Designing a minibinder for a Clytia hemisphaerica helicase domain protein

The target was the helicase ATP-binding domain-containing protein from Clytia hemisphaerica.

Target sequence: RMEKFEESVRFACRHFEIEHFHDEQIECIRQFFAGKNVFCSVPTGFGKSLIYQSLPLIHDFMYESVPDKPVYSTILIISPLKALMADQMNTLQKQGFNAKILNCHTKLDDIITDEGGVAVSHLFCSPEVLDIPVWRNALSSQTFKENVIGVAIDEAHCIVEWGLDQNSQSNRNAFRKW

Starting binder sequence: MSELEAIEARLRALYREVREAADARDRERLRALSREFARLYERRAELVGGVDFGHPDFRRNLIVRFLAEEVLGEPAR

Predicted structure:
């Protein structure tokens, strides 16, 4: 599994056209796939977003066998800044990912396939979208639980009250199981 | 069964065989399988009018190309 993980990281590096991930980024990714709640303290401007952008690729490399049906690996990314989300979505789309932002104009049919899967690799939303009933219900559905590999909170220092601590008072968890 | 459905079923089977050949370092088999995968993936794109980034075969194609490059030591074509 360690050999497969290292290979998956090289796969992601080739796809994102980088030489390597920093050690801190690798450790965050490793903890995510070990099933841990992860709070990454990586330097500003050096790719916290790259961590969660790479997770669907790494997941598909490590865990996808030959299933009898389509398999979708989706990361839900919660970000407080619409301009940042748009920039990240555009970057991912240029790299050949089906990335989308959830908002009041997004149609459920753009996200959920006729087969009952999730048709996107990277799904961005602001925290307030989680209170919209159609999206709250969709994100809690069996379809999302089976296809979403995790939740990342971008700019966690801005929304730490929704963080992954085990405090029972937290209403939203950055790394809630899905 | 439509041509599209047959292609998609074959791509799923090919993906498994590619992963097996790559794990076994079977270079001749991997070369043949990855070329077949690429041909069928291109045919799928023709039938659906382009690349569907949300379809699992898109991600499988990325992995097939990577494995061919890693094991064969050169870009898959």
């Amino acid at each position: 599994r360690m050999e497969k993980f290292e290979e998956s990281v090289r796969f992601a590096c080739r796809h994102f056209e980088i030489e390597h991930f920093h050690d801190e980024q690798i450790e965050c990714i490793r903890q995510f796939f070990a099933g841990k709640n992860v709070f990454c303290s990586v330097p500003t401007g050096f790719g916290k977003s790259l961590i969660y952008q790479s997770l669907p690729l790494i997941h598909d490399f490590m865990y996808e066998s030959v299933p009898d049906k389509p398999v979708y690996s989706t990361i839900l990314i919660i970000s407080p800044l619409k301009a940042l989300m748009a920039d990240q979505m555009n970057t991912l789309q240029k790299q050949g990912f089906n990335a989308k932002i959830l908002n009041c104009h997004t149609k459920l049919d753009d996200i959920i396939t006729d087969e009952g899967g999730v048709a996107v690799s990277h799904l961005f939303c602001s925290p307030e979208v989680l209170d919209i009933p159609v999206w709250r219900n969709a994100l809690s559905s069996q379809t999302f639980k089976e296809n979403v590999i995790g939740v990342a909170i971008d700019e966690a220092h801005c929304i730490v009250e929704w963080g992954l601590d085990q405090n029972s008072q937290s209403n939203r968890n950055a790394f809630r199981k899905w | 069964m439509s041509e599209l459905e047959a292609i998609e079923a074959r791509l799923r089977a090919l993906y498994r065989e590619v992963r097996e050949a790559a794990d076994a370092r079977d270079r001749e088999r991997l070369r043949a399988l990855s070329r077949e995968f690429a041909r069928l993936y291109e045919r799928r794109a023709e039938l659906v009018g382009g690349v569907d980034f949300g379809h699992p075969d898109f991600r499988r194609n990325l992995i097939v190309r990577f494995l061919a490059e890693e094991v064969l030591g050169e870009p898959a074509r």

Every structure and binding effect described here was predicted by computer, not measured.

The first round made the binder mutations Y15R, P56L, R60A and I63K. Modelled with the target, this variant seemed a much weaker binder, with no reliable placement. I63 had rested against target F11, D60 and F61, and putting a charged lysine beside those aromatic rings may have been costly. Alanine also could not keep R60's salt bridge to target E64. The starting design remained the incumbent.

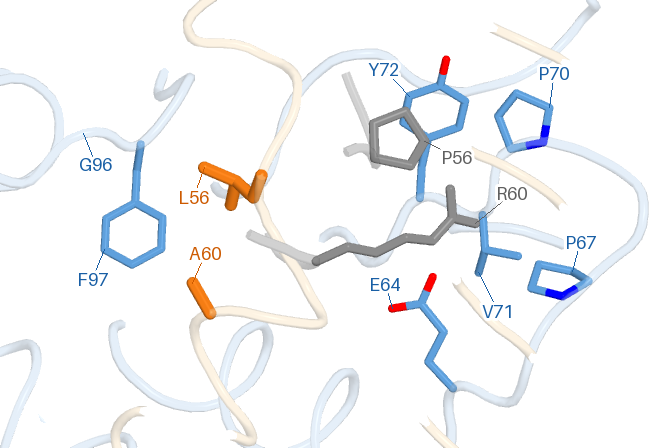
P56L and R60A overlaid on the earlier pose near target E64, V71 and Y72, with old side chains gray, new ones orange and target residues blue. The close-ups each come from a single predicted structure, whose polar contacts are dashed; the text follows the consensus of the predictions, so the two can differ.

The model suggested that the next pair, P56G and I63L, left affinity far lower than before, with no dependable pose. P56 had nestled against target P70, V71 and Y72, and glycine offers neither proline's ring nor its rigidity. Leucine is as hydrophobic as isoleucine but branches differently, so shape may matter at 63. Neither mutation was kept.

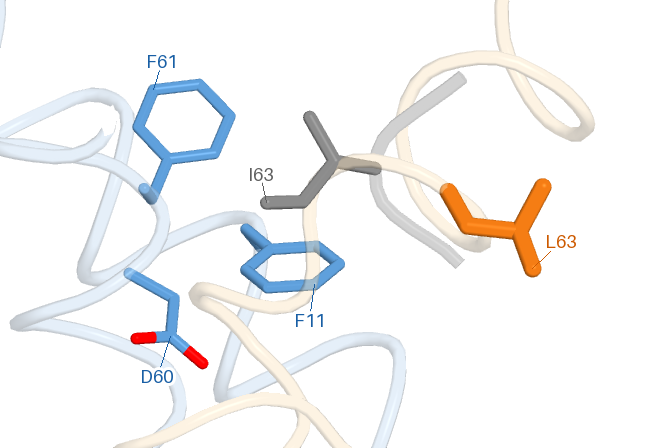
I63L overlaid on the earlier pose beside target F11, D60 and F61.

Round three tried R16K and E70D, and there was reason to expect much weaker binding, as the complex no longer settled. Binder R16 had no steady target contact, whereas E70 formed salt bridges with target R10 and R14. Aspartate keeps the charge but is one carbon shorter, so lost reach was a plausible cause. The incumbent stood.

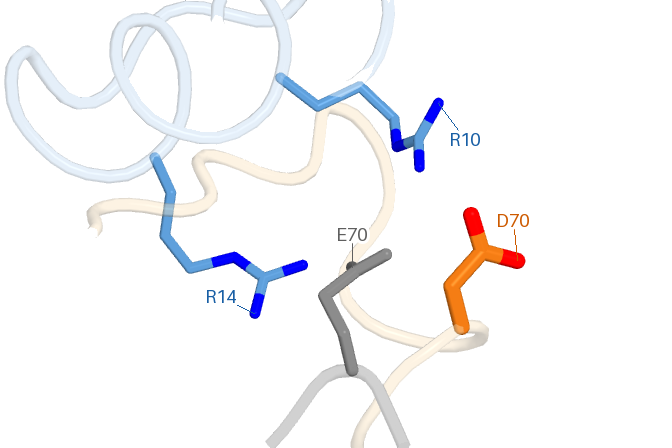
E70D overlaid on the earlier pose beside target R10 and R14.

Relative to the incumbent, F58S and R60N greatly weakened the predicted association and left the pose uncertain. Serine removed the ring that lay against target G96, and neutral asparagine could not form R60's salt bridge with target E64. Either loss could have mattered, and both mutations were dropped.

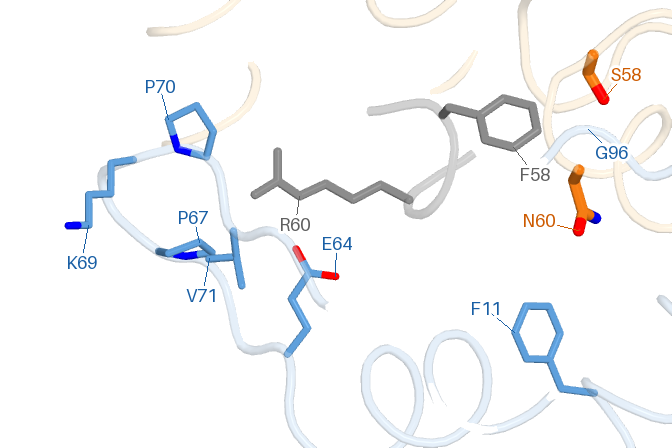
R60N and F58S overlaid on the earlier pose near target E64, V71 and G96.

For D23S, F53M, F58L and E70M, the computed call was that binding went sharply down, with no trustworthy complex. The binder gave up the acids that paired with target K4 (D23) and target R10 and R14 (E70), along with both rings touching target G96. No single loss could be blamed, and the set was discarded.

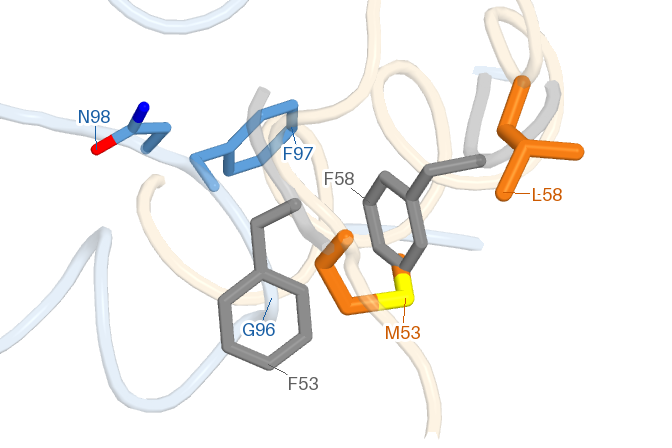
F53M and F58L overlaid on the earlier pose near target G96, F97 and N98.

The thing to know about R59V and E70L was that they were predicted to weaken the interaction greatly, leaving no clear pose. Binder R59 had made a salt bridge with target D60, hydrogen-bonded to the backbone of target S73 and touched S121. Hydrocarbon side chains could replace neither its polar bonds nor those of E70. The starting design stayed.

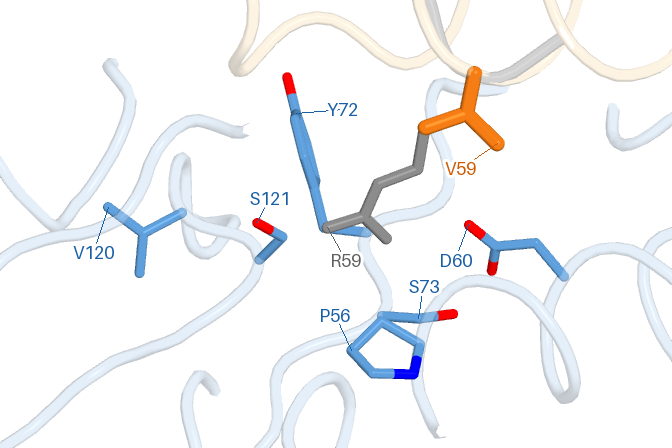
R59V overlaid on the earlier pose near target D60, S73 and S121.

Round seven combined S34A, F53P, F58H and L67Y, and the modelled variant seemed a stronger binder. In the binder's loop, F53 had leaned on target G96, whereas P53 made a backbone hydrogen bond to target Y72, perhaps because proline restrained the loop. H58 only grazed G96, Y67 kept leucine's contact with target F61, and position 34 stayed out of contact. Binder R59 also gained contact with target L57. All four mutations entered the new incumbent, sharing the credit.

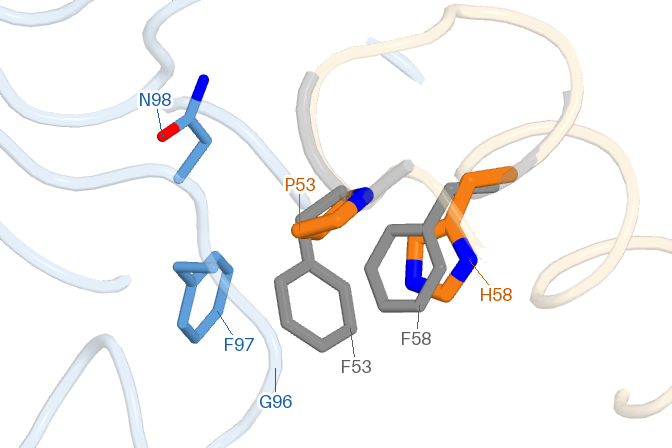
F53P and F58H near target G96, F97 and N98.

The model suggested that R12E and Y15F left affinity higher than before. Binder position 12 had no steady target contact either way, and F15 did not hold tyrosine's contact with target E64 in this model. Elsewhere, binder Y67 gained a hydrogen bond to target K4. The mutated residues' own contacts did not explain the improvement, but both were carried forward.

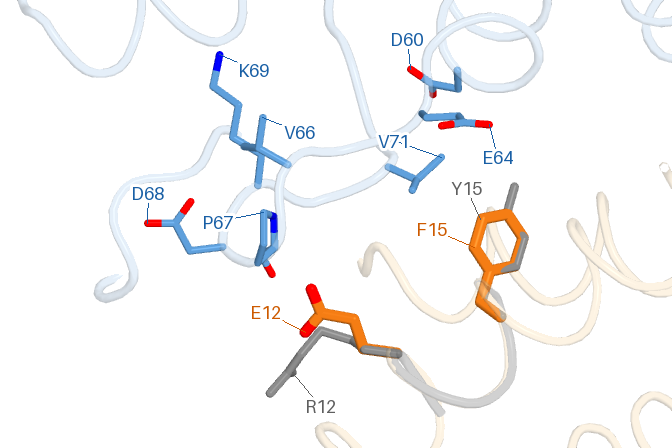
Y15F and R12E near target D60, E64 and V71.

With D57S and N61D, there was reason to expect stronger binding. Neither position, both in the binder's third helix, touched the target steadily before or after, although neighbouring L62 regained a contact with target H15. Moving a negative charge along the helix may have subtly adjusted it, but the contacts gave no direct explanation. This variant became the incumbent.

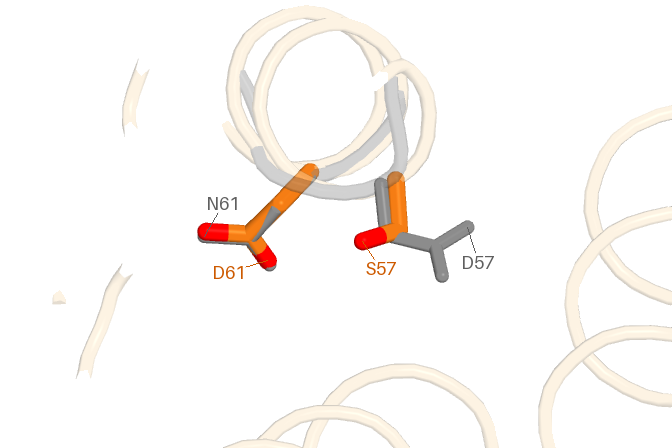
D57S and N61D, with no target residue close enough to be drawn.

Compared with that incumbent, D23N, R59E, R60K and L62M greatly weakened the modelled association, and no convincing pose emerged. R59 had lain along target L57 and Y72 while pairing with target D60, so glutamate there would set acid against acid. That was a likely culprit, though the other mutations altered residues contacting target K4, E64, F11 and H15. None was retained.

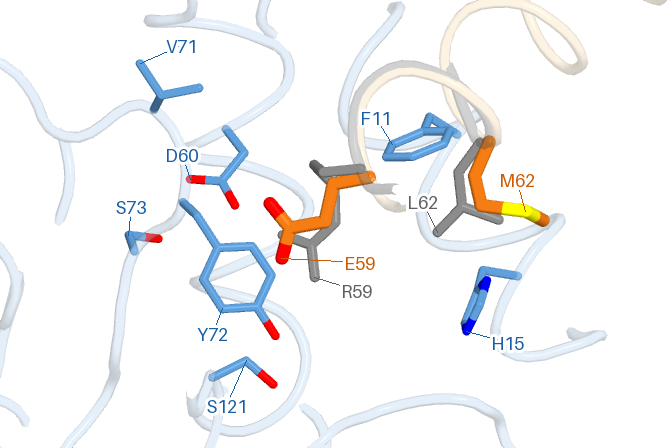
R59E and L62M overlaid on the earlier pose near target F11, H15, D60 and Y72.

The prediction for F66Y and E69P was that binding fell steeply, with no stable placement. Binder F66 had sat among target R10, F11, R14 and F61, where an added hydroxyl might not fit. Proline removed E69's salt bridge to target R14 and, lacking a backbone NH, could also have disrupted the helix. The incumbent was unchanged.

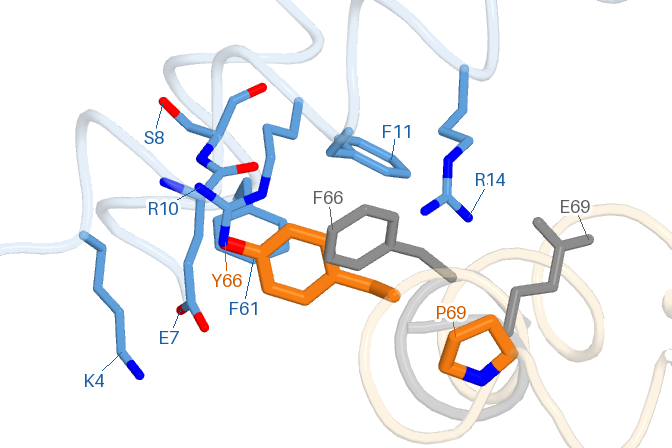
F66Y and E69P overlaid on the earlier pose near target R10, F11, R14 and F61.

What stood out about F15R, R59I, I63Y and F66W was a large predicted weakening, with the pose unresolved. I63 and F66 both met target F11 and F61, and enlarging them together may have overcrowded that patch. R59I also removed the charge facing target D60, while F15R replaced a ring that by now touched target E64. The set was rejected.

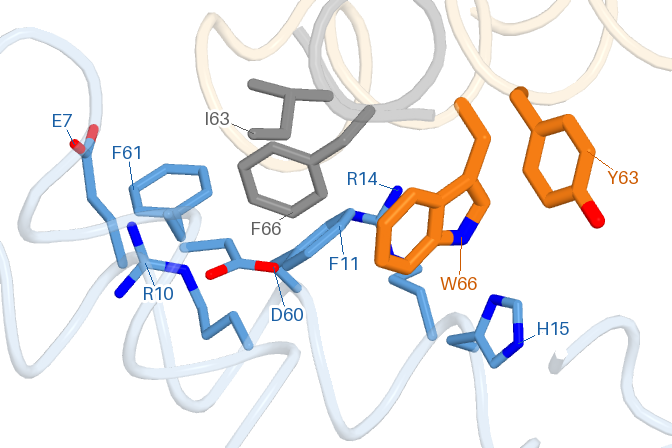
F66W and I63Y overlaid on the earlier pose near target F11, R14 and F61.

The R25Y and E70A variant, modelled in complex, seemed a far weaker binder and found no definite position. R25, in a binder loop, had formed a salt bridge with target E7, and E70 had bridged to target R10 and R14. Neither replacement carried a charge, which probably explained the loss. Both were set aside.

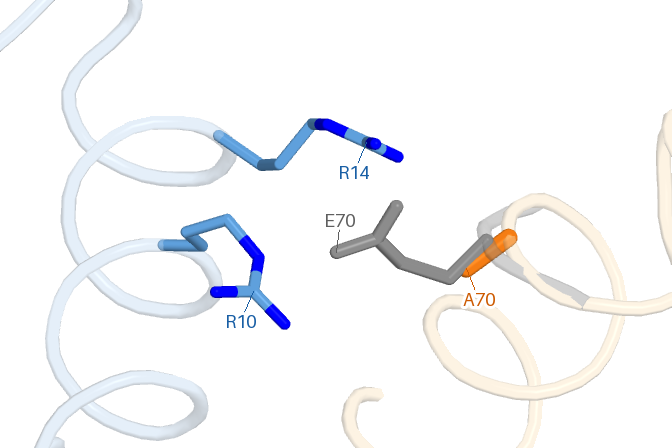
E70A overlaid on the earlier pose beside target R10 and R14.

The model suggested that R25H and R59L left affinity much lower, again without a credible pose. Histidine is shorter than arginine and mostly neutral, making it a poor partner for target E7. Leucine might preserve some of R59's contact with target L57 and Y72, but not the salt bridge to target D60. The incumbent held.

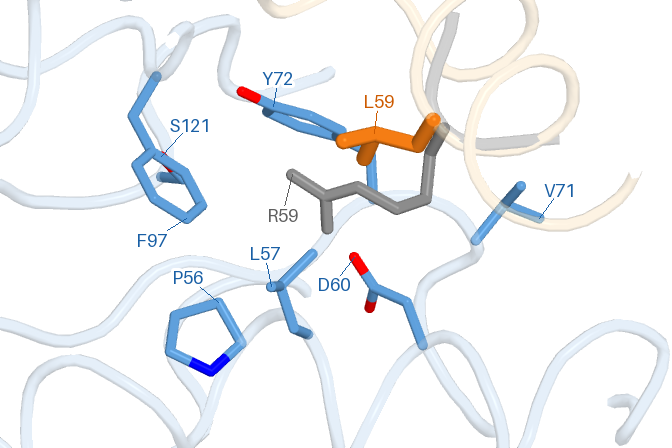
R59L overlaid on the earlier pose near target L57, D60 and Y72.

Round fifteen brought F15Y, P53E, G54S and D61Y, and there was reason to expect much weaker binding. Binder Y15 added a hydrogen bond to target E64, while Y61 made no steady contact. E53 lay against target G96, and S54 took over P53's backbone hydrogen bond to target Y72 and its contact with N98. Binder L62 lost touch with target H15. These exchanges did not readily explain so large a drop, though replacing proline and glycine may have strained the loop. Nothing was kept.

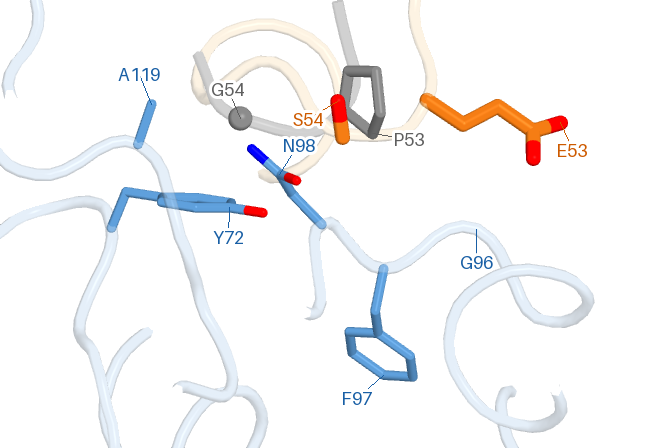
G54S and P53E near target Y72, G96 and N98.

Relative to the incumbent, R19H and Y67H strengthened the predicted association. R19 had hydrogen-bonded to the backbone of target F61, whereas H19 hydrogen-bonded to target E64 and rested against E64 and S65. H67 kept tyrosine's contact with F61 and also hydrogen-bonded to E64. Compact rings that can donate hydrogen bonds apparently suited this acid. Binder D23 and R25 lost their salt bridges to target K4 and E7, suggesting those were dispensable. The pair joined the incumbent.

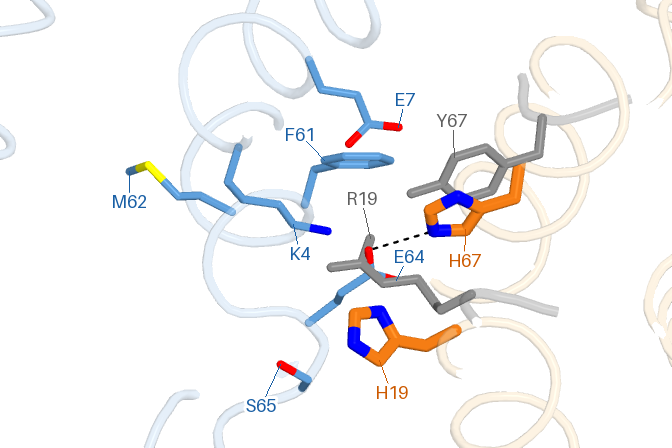
R19H and Y67H near target F61, E64 and S65.

For F15L, P56L, H67Y and E69M, the computed call was a steep fall in binding, with no secure pose. The mutations replaced the binder's F15 and H67 beside target E64, the proline against target V71 and Y72, and the acid paired with target R14. Tyrosine at 67 had been tolerated earlier, so it seemed unlikely to explain the collapse alone. All four were dropped.

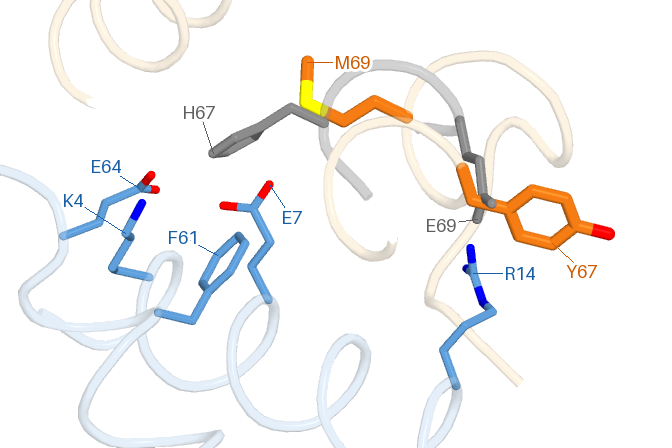
H67Y and E69M overlaid on the earlier pose near target R14, F61 and E64.

The best design was therefore the incumbent from round sixteen, predicted to bind far better than the start and with a confidently modelled interface. It carried R12E, Y15F, R19H, S34A, F53P, D57S, F58H, N61D and L67H.

Final binder sequence: MSELEAIEARLEALFREVHEAADARDRERLRALAREFARLYERRAELVGGVDPGHPSHRRDLIVRFHAEEVLGEPAR

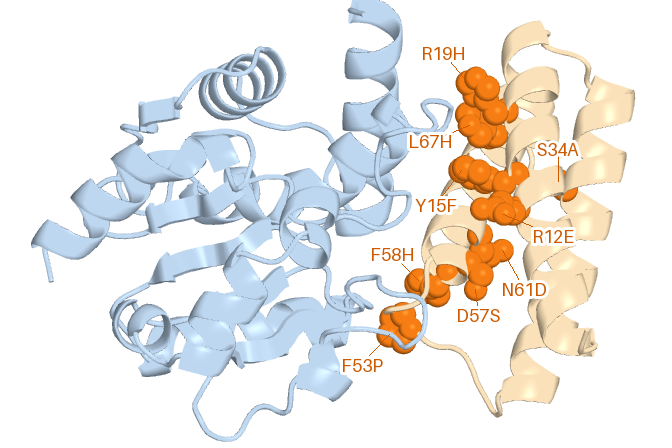
The whole final complex, with the target pale blue, the binder pale orange and side chains that differ from the start as orange spheres.

The predictions favored an interface carried mainly by the binder's third helix, though no mutation was tested alone. At its centre, hydrophobic L62, I63 and F66 covered target F11, with the latter two also meeting F61. Around them, the models favored arginine at 59 for target D60, glutamates at 69 and 70 for the basic R10 and R14 patch, and P56 and R60 against target V71. They also favored proline at 53 beside target Y72, and phenylalanine at 15 with histidines at 19 and 67 around target E64.

The changes to avoid, on these predictions, were charge or extra bulk at 63, larger rings at 66, loss of P56 or either arginine at 59 and 60, and shortening or neutralizing the glutamates. Even conservative swaps at these positions appeared only in variants predicted to bind far worse, while the gains came from mutations around that core.